# Shaping a nanobody against LptC

Target, the LPS export ABC transporter periplasmic protein LptC from a marine metagenome: MTNEGLVRAIVHSGYLKKFQQKNFIFLEDSVTVDFFDHSEIHTTHLTSNSAEINEKSNFMRAIQSVVVKSDSGITLFTDTLSWDHSKQRIFTDDSVQVVTEKQDTLYGVGFESDMEMKYWKILKPSGVTDRMINE

Starting nanobody: DVQLVESGGGLVQPGGSLRLSCAASESLDDSSGMAWYRQGPGEQRELVAVIKNKVIQIYADSVKGRFTISRDNAKNMVYLLMSNLRPEDTAVYYCNRDPRSPWGQGTQVTVSS

Predicted complex (target, then binder):
């Protein structure tokens, strides 16, 4: 039943394609991803227009209209977001908007977090984002 | 050179369940992505589900919530558990690692009232 390869991500899309010359699976026509921690408890829900998954590594890049809702209560909006399981990091270099549970909106360029979005930061916060993110 | 043999297909009524099996001729390591494809009458072969290193499961929306892919590396097996089957799931089902690799015979699934 249980083995070392506990489920960490379940992905759905309208269209899946493998290309002959690339080591990627391309996902198109609305992508959803549900992420789970090492105990298989849900942590995060992602939607985007498309995505790429590297067949040789546990790396995924969500592309266009990326929305990430963490179970911890924040929502991230951005254009592109990378999920790297081996480095245990979620990140983007694009413009971001983060909406907190209290409906505060933070803007900036660049974002990074742990896999569960418990510890996150905006790399270059804008003028409406003077709130301390860390404890 | 890994050979893959599909089995477990059959005729079922709508709402029924089947488990497809994919037997590999040699050990499958965790880095290998394994996939199920299907090809309906007059249609192109489409990718239905992928399991990568037992950590990532990827599904087409058309089978969301109804199909589950799994693997047992000790037995060199990949499975596709299909539930709540619909007539549009009628197809020959194939397992493969890479669409450039030779295809097996597949296993026919027919969903008919």
């Amino acid at each position: 039943m249980t083995n070392e390869g506990l489920v960490r991500a379940i992905v759905h899309s309208g269209y899946l394609k493998k290309f002959q010359q690339k080591n990627f699976i391309f996902l198109e026509d609305s992508v959803t991803v549900d992420f789970f921690d090492h105990s298989e408890i849900h942590t995060t829900h992602l939607t985007s227009n498309s995505a790429e998954i590297n067949e040789k590594s546990n790396f995924m890049r969500a592309i266009q209209s990326v929305v990430v809702k963490s179970d911890s209560g924040i929502t991230l909006f951005t254009d592109t977001l990378s999920w790297d399981h081996s480095k245990q990091r979620i990140f983007t270099d694009d413009s971001v908007q983060v909406v907190t549970e209290k409906q505060d909106t933070l803007y900036g360029v660049g974002f990074e977090s742990d896999m569960e979005m418990k510890y996150w930061k905006i790399l270059k916060p804008s003028g409406v984002t003077d709130r301390m993110i860390n404890e | 050179d890994v050979q893959l043999v599909e089995s477990g297909g059959g005729l079922v009524q709508p709402g029924g369940s089947l488990r497809l099996s994919c037997a590999a001729s040699e050990s499958l390591d965790d880095s290998s992505g394994m996939a199920w494809y299907r090809q309906g009458p007059g249609e192109q072969r489409e990718l239905v589900a992928v399991i990568k290193n037992k950590v990532i499961q990827i599904y087409a929306d058309s089978v969301k919530g109804r199909f589950t892919i799994s693997r047992d590396n000790a037995k060199n097996m990949v499975y596709l558990l299909m539930s709540n089957l619909r007539p549009e799931d009628t197809a020959v089902y194939y397992c493969n690692r890479d669409p450039r690799s030779p295809w097996g015979q597949g296993t026919q699934v027919t969903v008919s009232s």

The site centered on target strand residues R8 to S13, which paired backbone to backbone with the binder's CDR2 and framework D61. Binder L47, V50 and I58 covered a hydrophobic patch formed by target V11, L16, I25 and I53, while CDR3 reached target K18 and Q20. Numbering is sequential along each chain, not an antibody scheme.

Every structure and outcome here came from prediction, with no binding measured.

## The CDR2 strand and its flanks

Round 1 made the replacements N53S and V55A. Binder N53 had hydrogen-bonded to target N58, and V55 had touched target R8, A9 and H85. The pair was predicted to be neutral, so the parent sequence (the best design so far) stayed. Only the backbone bond to target A9 persisted, suggesting that the other contacts mattered little.

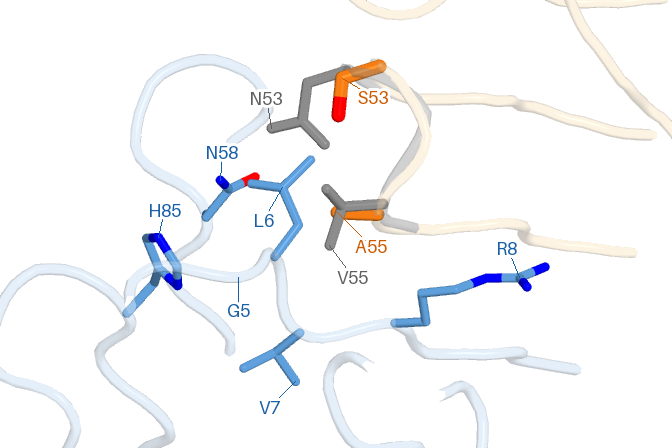
N53S and V55A near target R8, N58 and H85, with old side chains gray, new ones orange and target residues blue. In every panel, a dashed line is a polar contact in that particular model; a bond that most other predictions lack is treated as absent in the text.

Round 2 tried K52F and Q57I. Binder K52 had bonded to the backbone of target E55, and Q57 had paired with target A9 and V11. The predicted effect was deleterious. F52 traded its hydrogen bond for contact with target I25 and I53, and I57 reached target V7. The added packing left the decline unexplained.

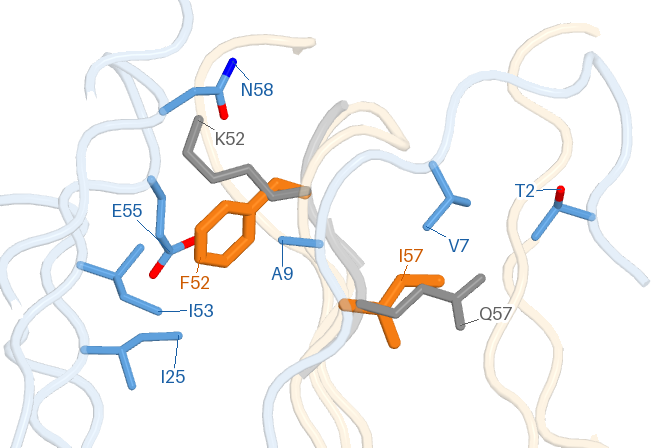
K52F and Q57I beside target V7, I25, I53 and E55.

Round 3 combined I58L, Y59L and R100S. Binder I58 had sat in the hydrophobic patch, Y59 against target I10 and H12, and R100 against target Q20. This was predicted to be strongly deleterious. No reliable binding arrangement emerged, perhaps because two neighboring strand residues changed shape together.

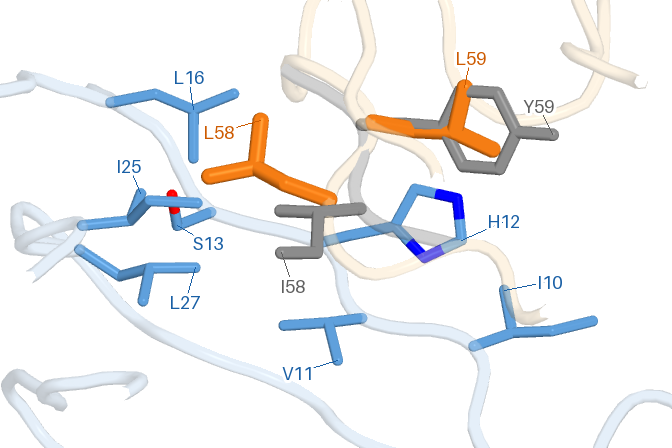
I58L and Y59L overlaid on the parent pose, near target I10, V11, H12 and L16.

Round 4 repeated K52F and Q57I, adding K54G where the lysine had grazed target N3 and G5 to V7. The prediction was neutral. G54 formed a backbone hydrogen bond with target V7. As the only difference from round 2, glycine apparently offset that penalty, possibly by letting the strand pairing extend.

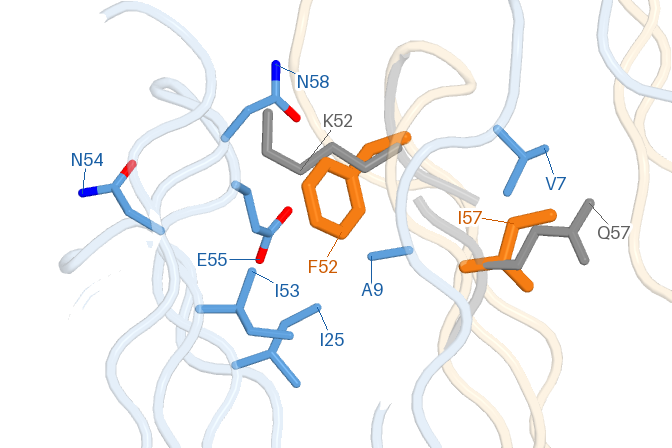
K52F and Q57I among target V7, A9, I53 and E55.

In round 5, K52F accompanied Q57L, again changing the residues facing target E55 and the A9 to V11 stretch. These were predicted to be neutral. F52 and L57 made much the same contacts as their counterparts in round 2, so leucine seemed better tolerated than isoleucine, for no evident structural reason.

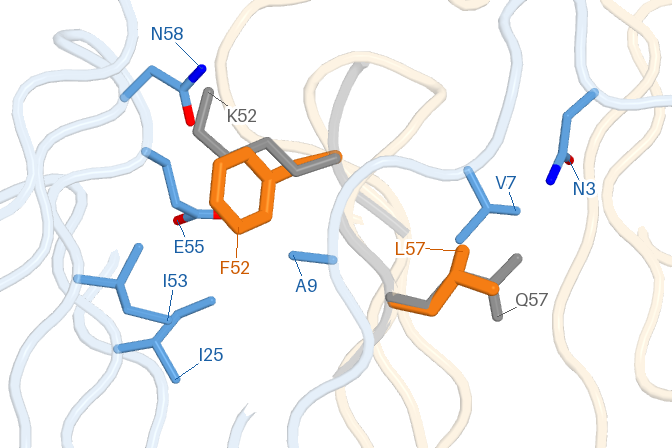
K52F and Q57L near target V7, I25 and E55.

Round 6 introduced K54Q, V55E and I58W. Binder K54 had skimmed the target's N-terminal segment, V55 had met target R8 and H85, and I58 had rested on target V11, L16 and I53. The set was predicted to be severely deleterious, and the binder could not be placed confidently. Tryptophan may have overfilled the patch, though its effect was not isolated.

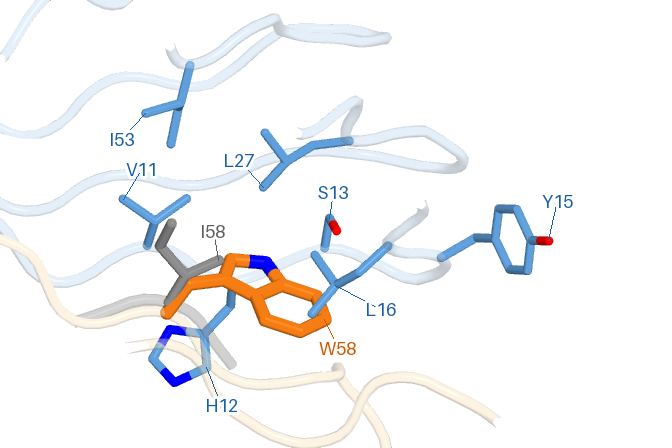
I58W overlaid on the parent pose, near target V11, L16 and I53.

Round 7 made Y59H, P99T and R100K, where the old side chains had touched target I10 and H12, K18, and Q20, respectively. A strongly deleterious effect was predicted. H59 kept its backbone bonds but lost its packing, T99 left target K18, and K100 lost the hydrogen bond to target Q20. Any of these losses could have contributed.

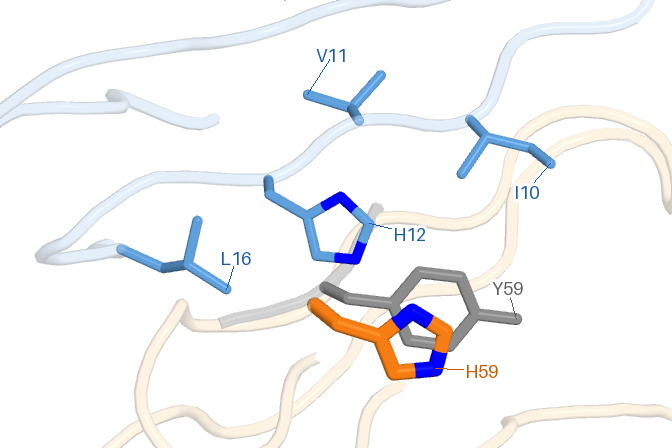
Y59H beside target I10, V11 and H12.

Round 8 paired K52L with Y59Q, replacing the lysine at target E55 and the ring over target I10 and H12. This was predicted to be highly deleterious. L52 touched target I25 and E55, while Q59 hydrogen-bonded to target H12 but lost I10. A polar bond was probably a poor substitute for the ring's broad surface.

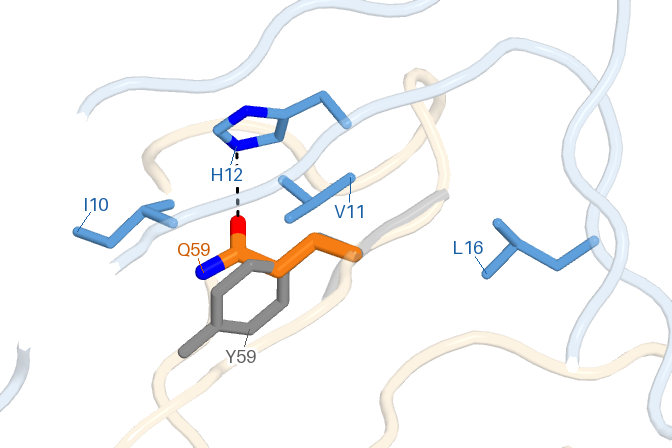
Y59Q near target I10, H12 and L16.

Round 9 joined K52L to Q57M, at residues that had bonded to the target backbone at E55 and at A9 and V11. The pair was predicted to be beneficial and entered the parent sequence. L52 lay against target E55, M57 preserved the strand pairing, and binder R100 gained target Q21. These modest shifts did not clearly explain the gain, but the result pointed to Y59Q as the likelier liability in round 8.

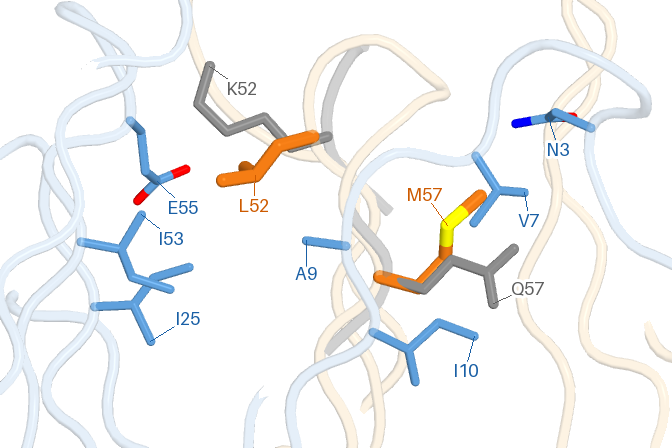
K52L and Q57M near target A9, I10 and E55.

Round 10 tested V50T, I56L and Y59L. Binder V50 had contacted target I25; I56, target A9, M60 and W83; and Y59, target I10 and H12. The prediction was deleterious. T50 kept its contact, but L56 exchanged target M60 and W83 for I53, and L59 lost target I10. Thinner hydrophobic packing was a plausible cause.

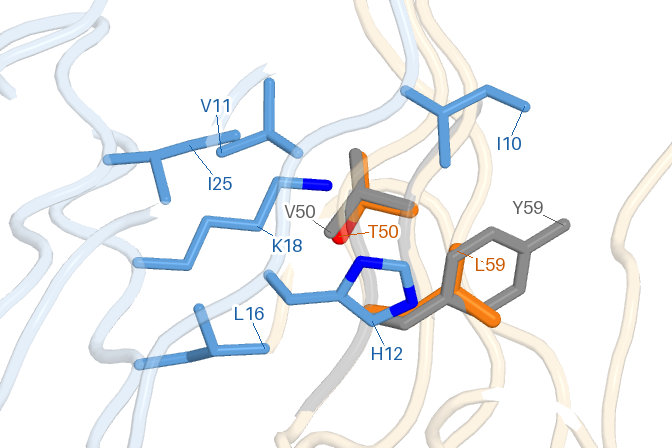
Y59L and V50T near target I10, H12 and I25.

## The loops around the strand

Round 11 brought V55Y and R97K. Binder V55 had touched target L6 and A9, and the backbone of R97 had bonded to target K18. Together they were predicted to be neutral. Those contacts survived, and Y55 added target H85. Both positions bonded through their backbones, which may explain the tolerance.

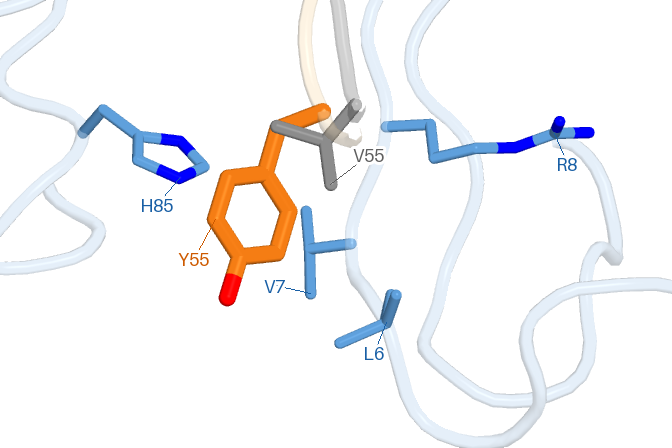
V55Y beside target L6, R8 and H85.

Round 12 made L52Y and N53D. Binder L52 had leaned on target E55, while N53 had only brushed target N58. The change was predicted to be strongly deleterious. Y52 added target I25 and I53, and D53 bonded to target N58, but binder P99 lost target K18. The bulky ring, or a new acid near target E55, may have been costly.

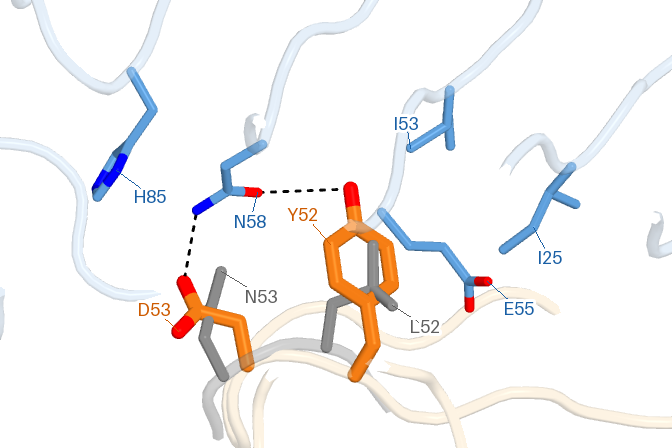
L52Y and N53D near target I25, E55 and N58.

Round 13 combined G33A in CDR1 with L52F. Binder G33 had scarcely reached target K18 and E55, the latter also contacted by L52. The predicted outcome was markedly deleterious. Both new side chains met target E55, and F52 also reached target I53 and N58. Crowding was possible, since phenylalanine had appeared in neutral variants that retained G33.

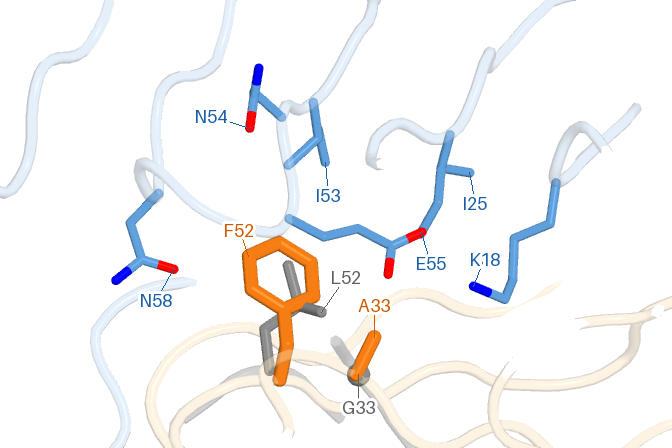
L52F and G33A around target K18, I53 and E55.

Round 14 introduced S32P, K54N and R100S. Binder S32 had lacked a stable contact, K54 had grazed target N3 and L6, and R100 had covered target Q20 and Q21. The trio was predicted to be beneficial and was carried into the parent sequence. P32 settled against target E55 and K56, N54 brushed target R8, and S100 retained target Q20. Proline may have stiffened CDR1 while adding contact, although no replacement could be credited alone.

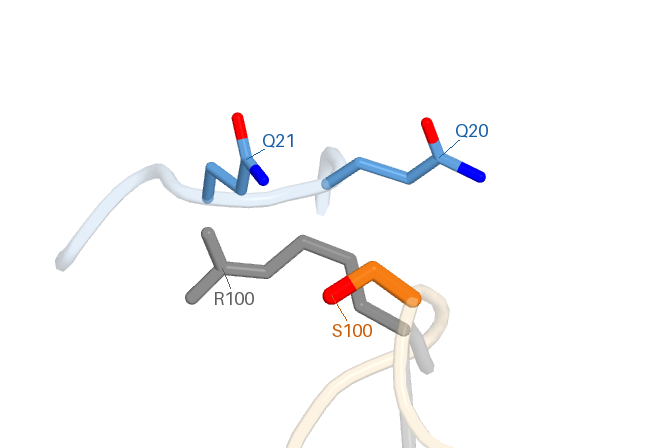
R100S beside target Q20 and Q21.

Round 15 tried M57L and P99L. Binder M57 had paired with target A9 and V11, and P99 had touched target K18. A neutral effect was predicted, leaving the parent sequence unchanged. L57 added target V7 and I10, and L99 added target F19 and Q20. Binder I56 lost target W83, perhaps cancelling those gains.

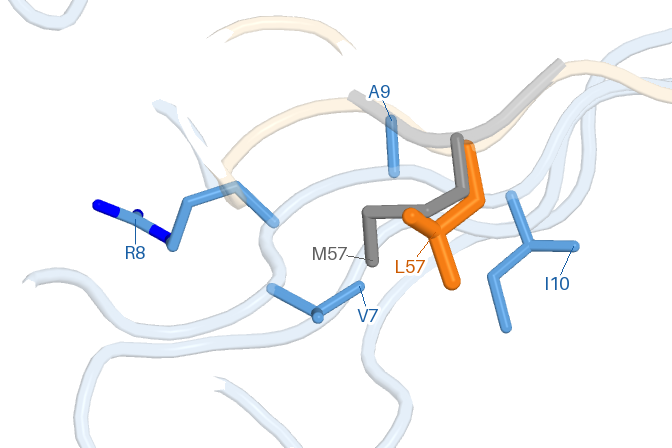
M57L along target V7, R8, A9 and I10.

## The whole interface

The best design carried S32P, K52L, K54N, Q57M and R100S, and was predicted to be far better than the start, with a confidently modelled interface.

Its sequence: DVQLVESGGGLVQPGGSLRLSCAASESLDDSPGMAWYRQGPGEQRELVAVILNNVIMIYADSVKGRFTISRDNAKNMVYLLMSNLRPEDTAVYYCNRDPSSPWGQGTQVTVSS

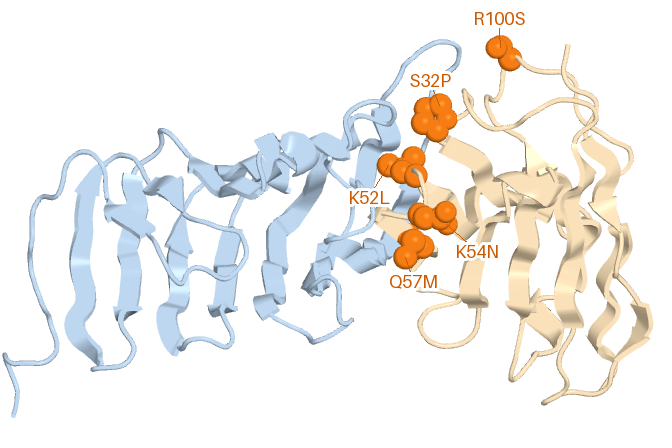
The final complex, with the target pale blue, the binder pale orange and side chains differing from the start as orange spheres.

The predictions favored a binder whose backbone at 55, 57, 59 and 61 paired with the target strand, with isoleucine at 58 in the hydrophobic patch and tyrosine at 59 over target I10 and H12. Every variant that altered I58 or Y59 was predicted to be deleterious, though each carried other replacements too.

Around that core, they favored nonpolar leucine at binder position 52 together with flexible methionine at 57, and proline at 32 together with small polar residues at 54 and 100. Position 55 tolerated both alanine and tyrosine. They argued against exchanging L52 for an aromatic ring alongside nearby changes, and against assuming that extra contacts make a better design.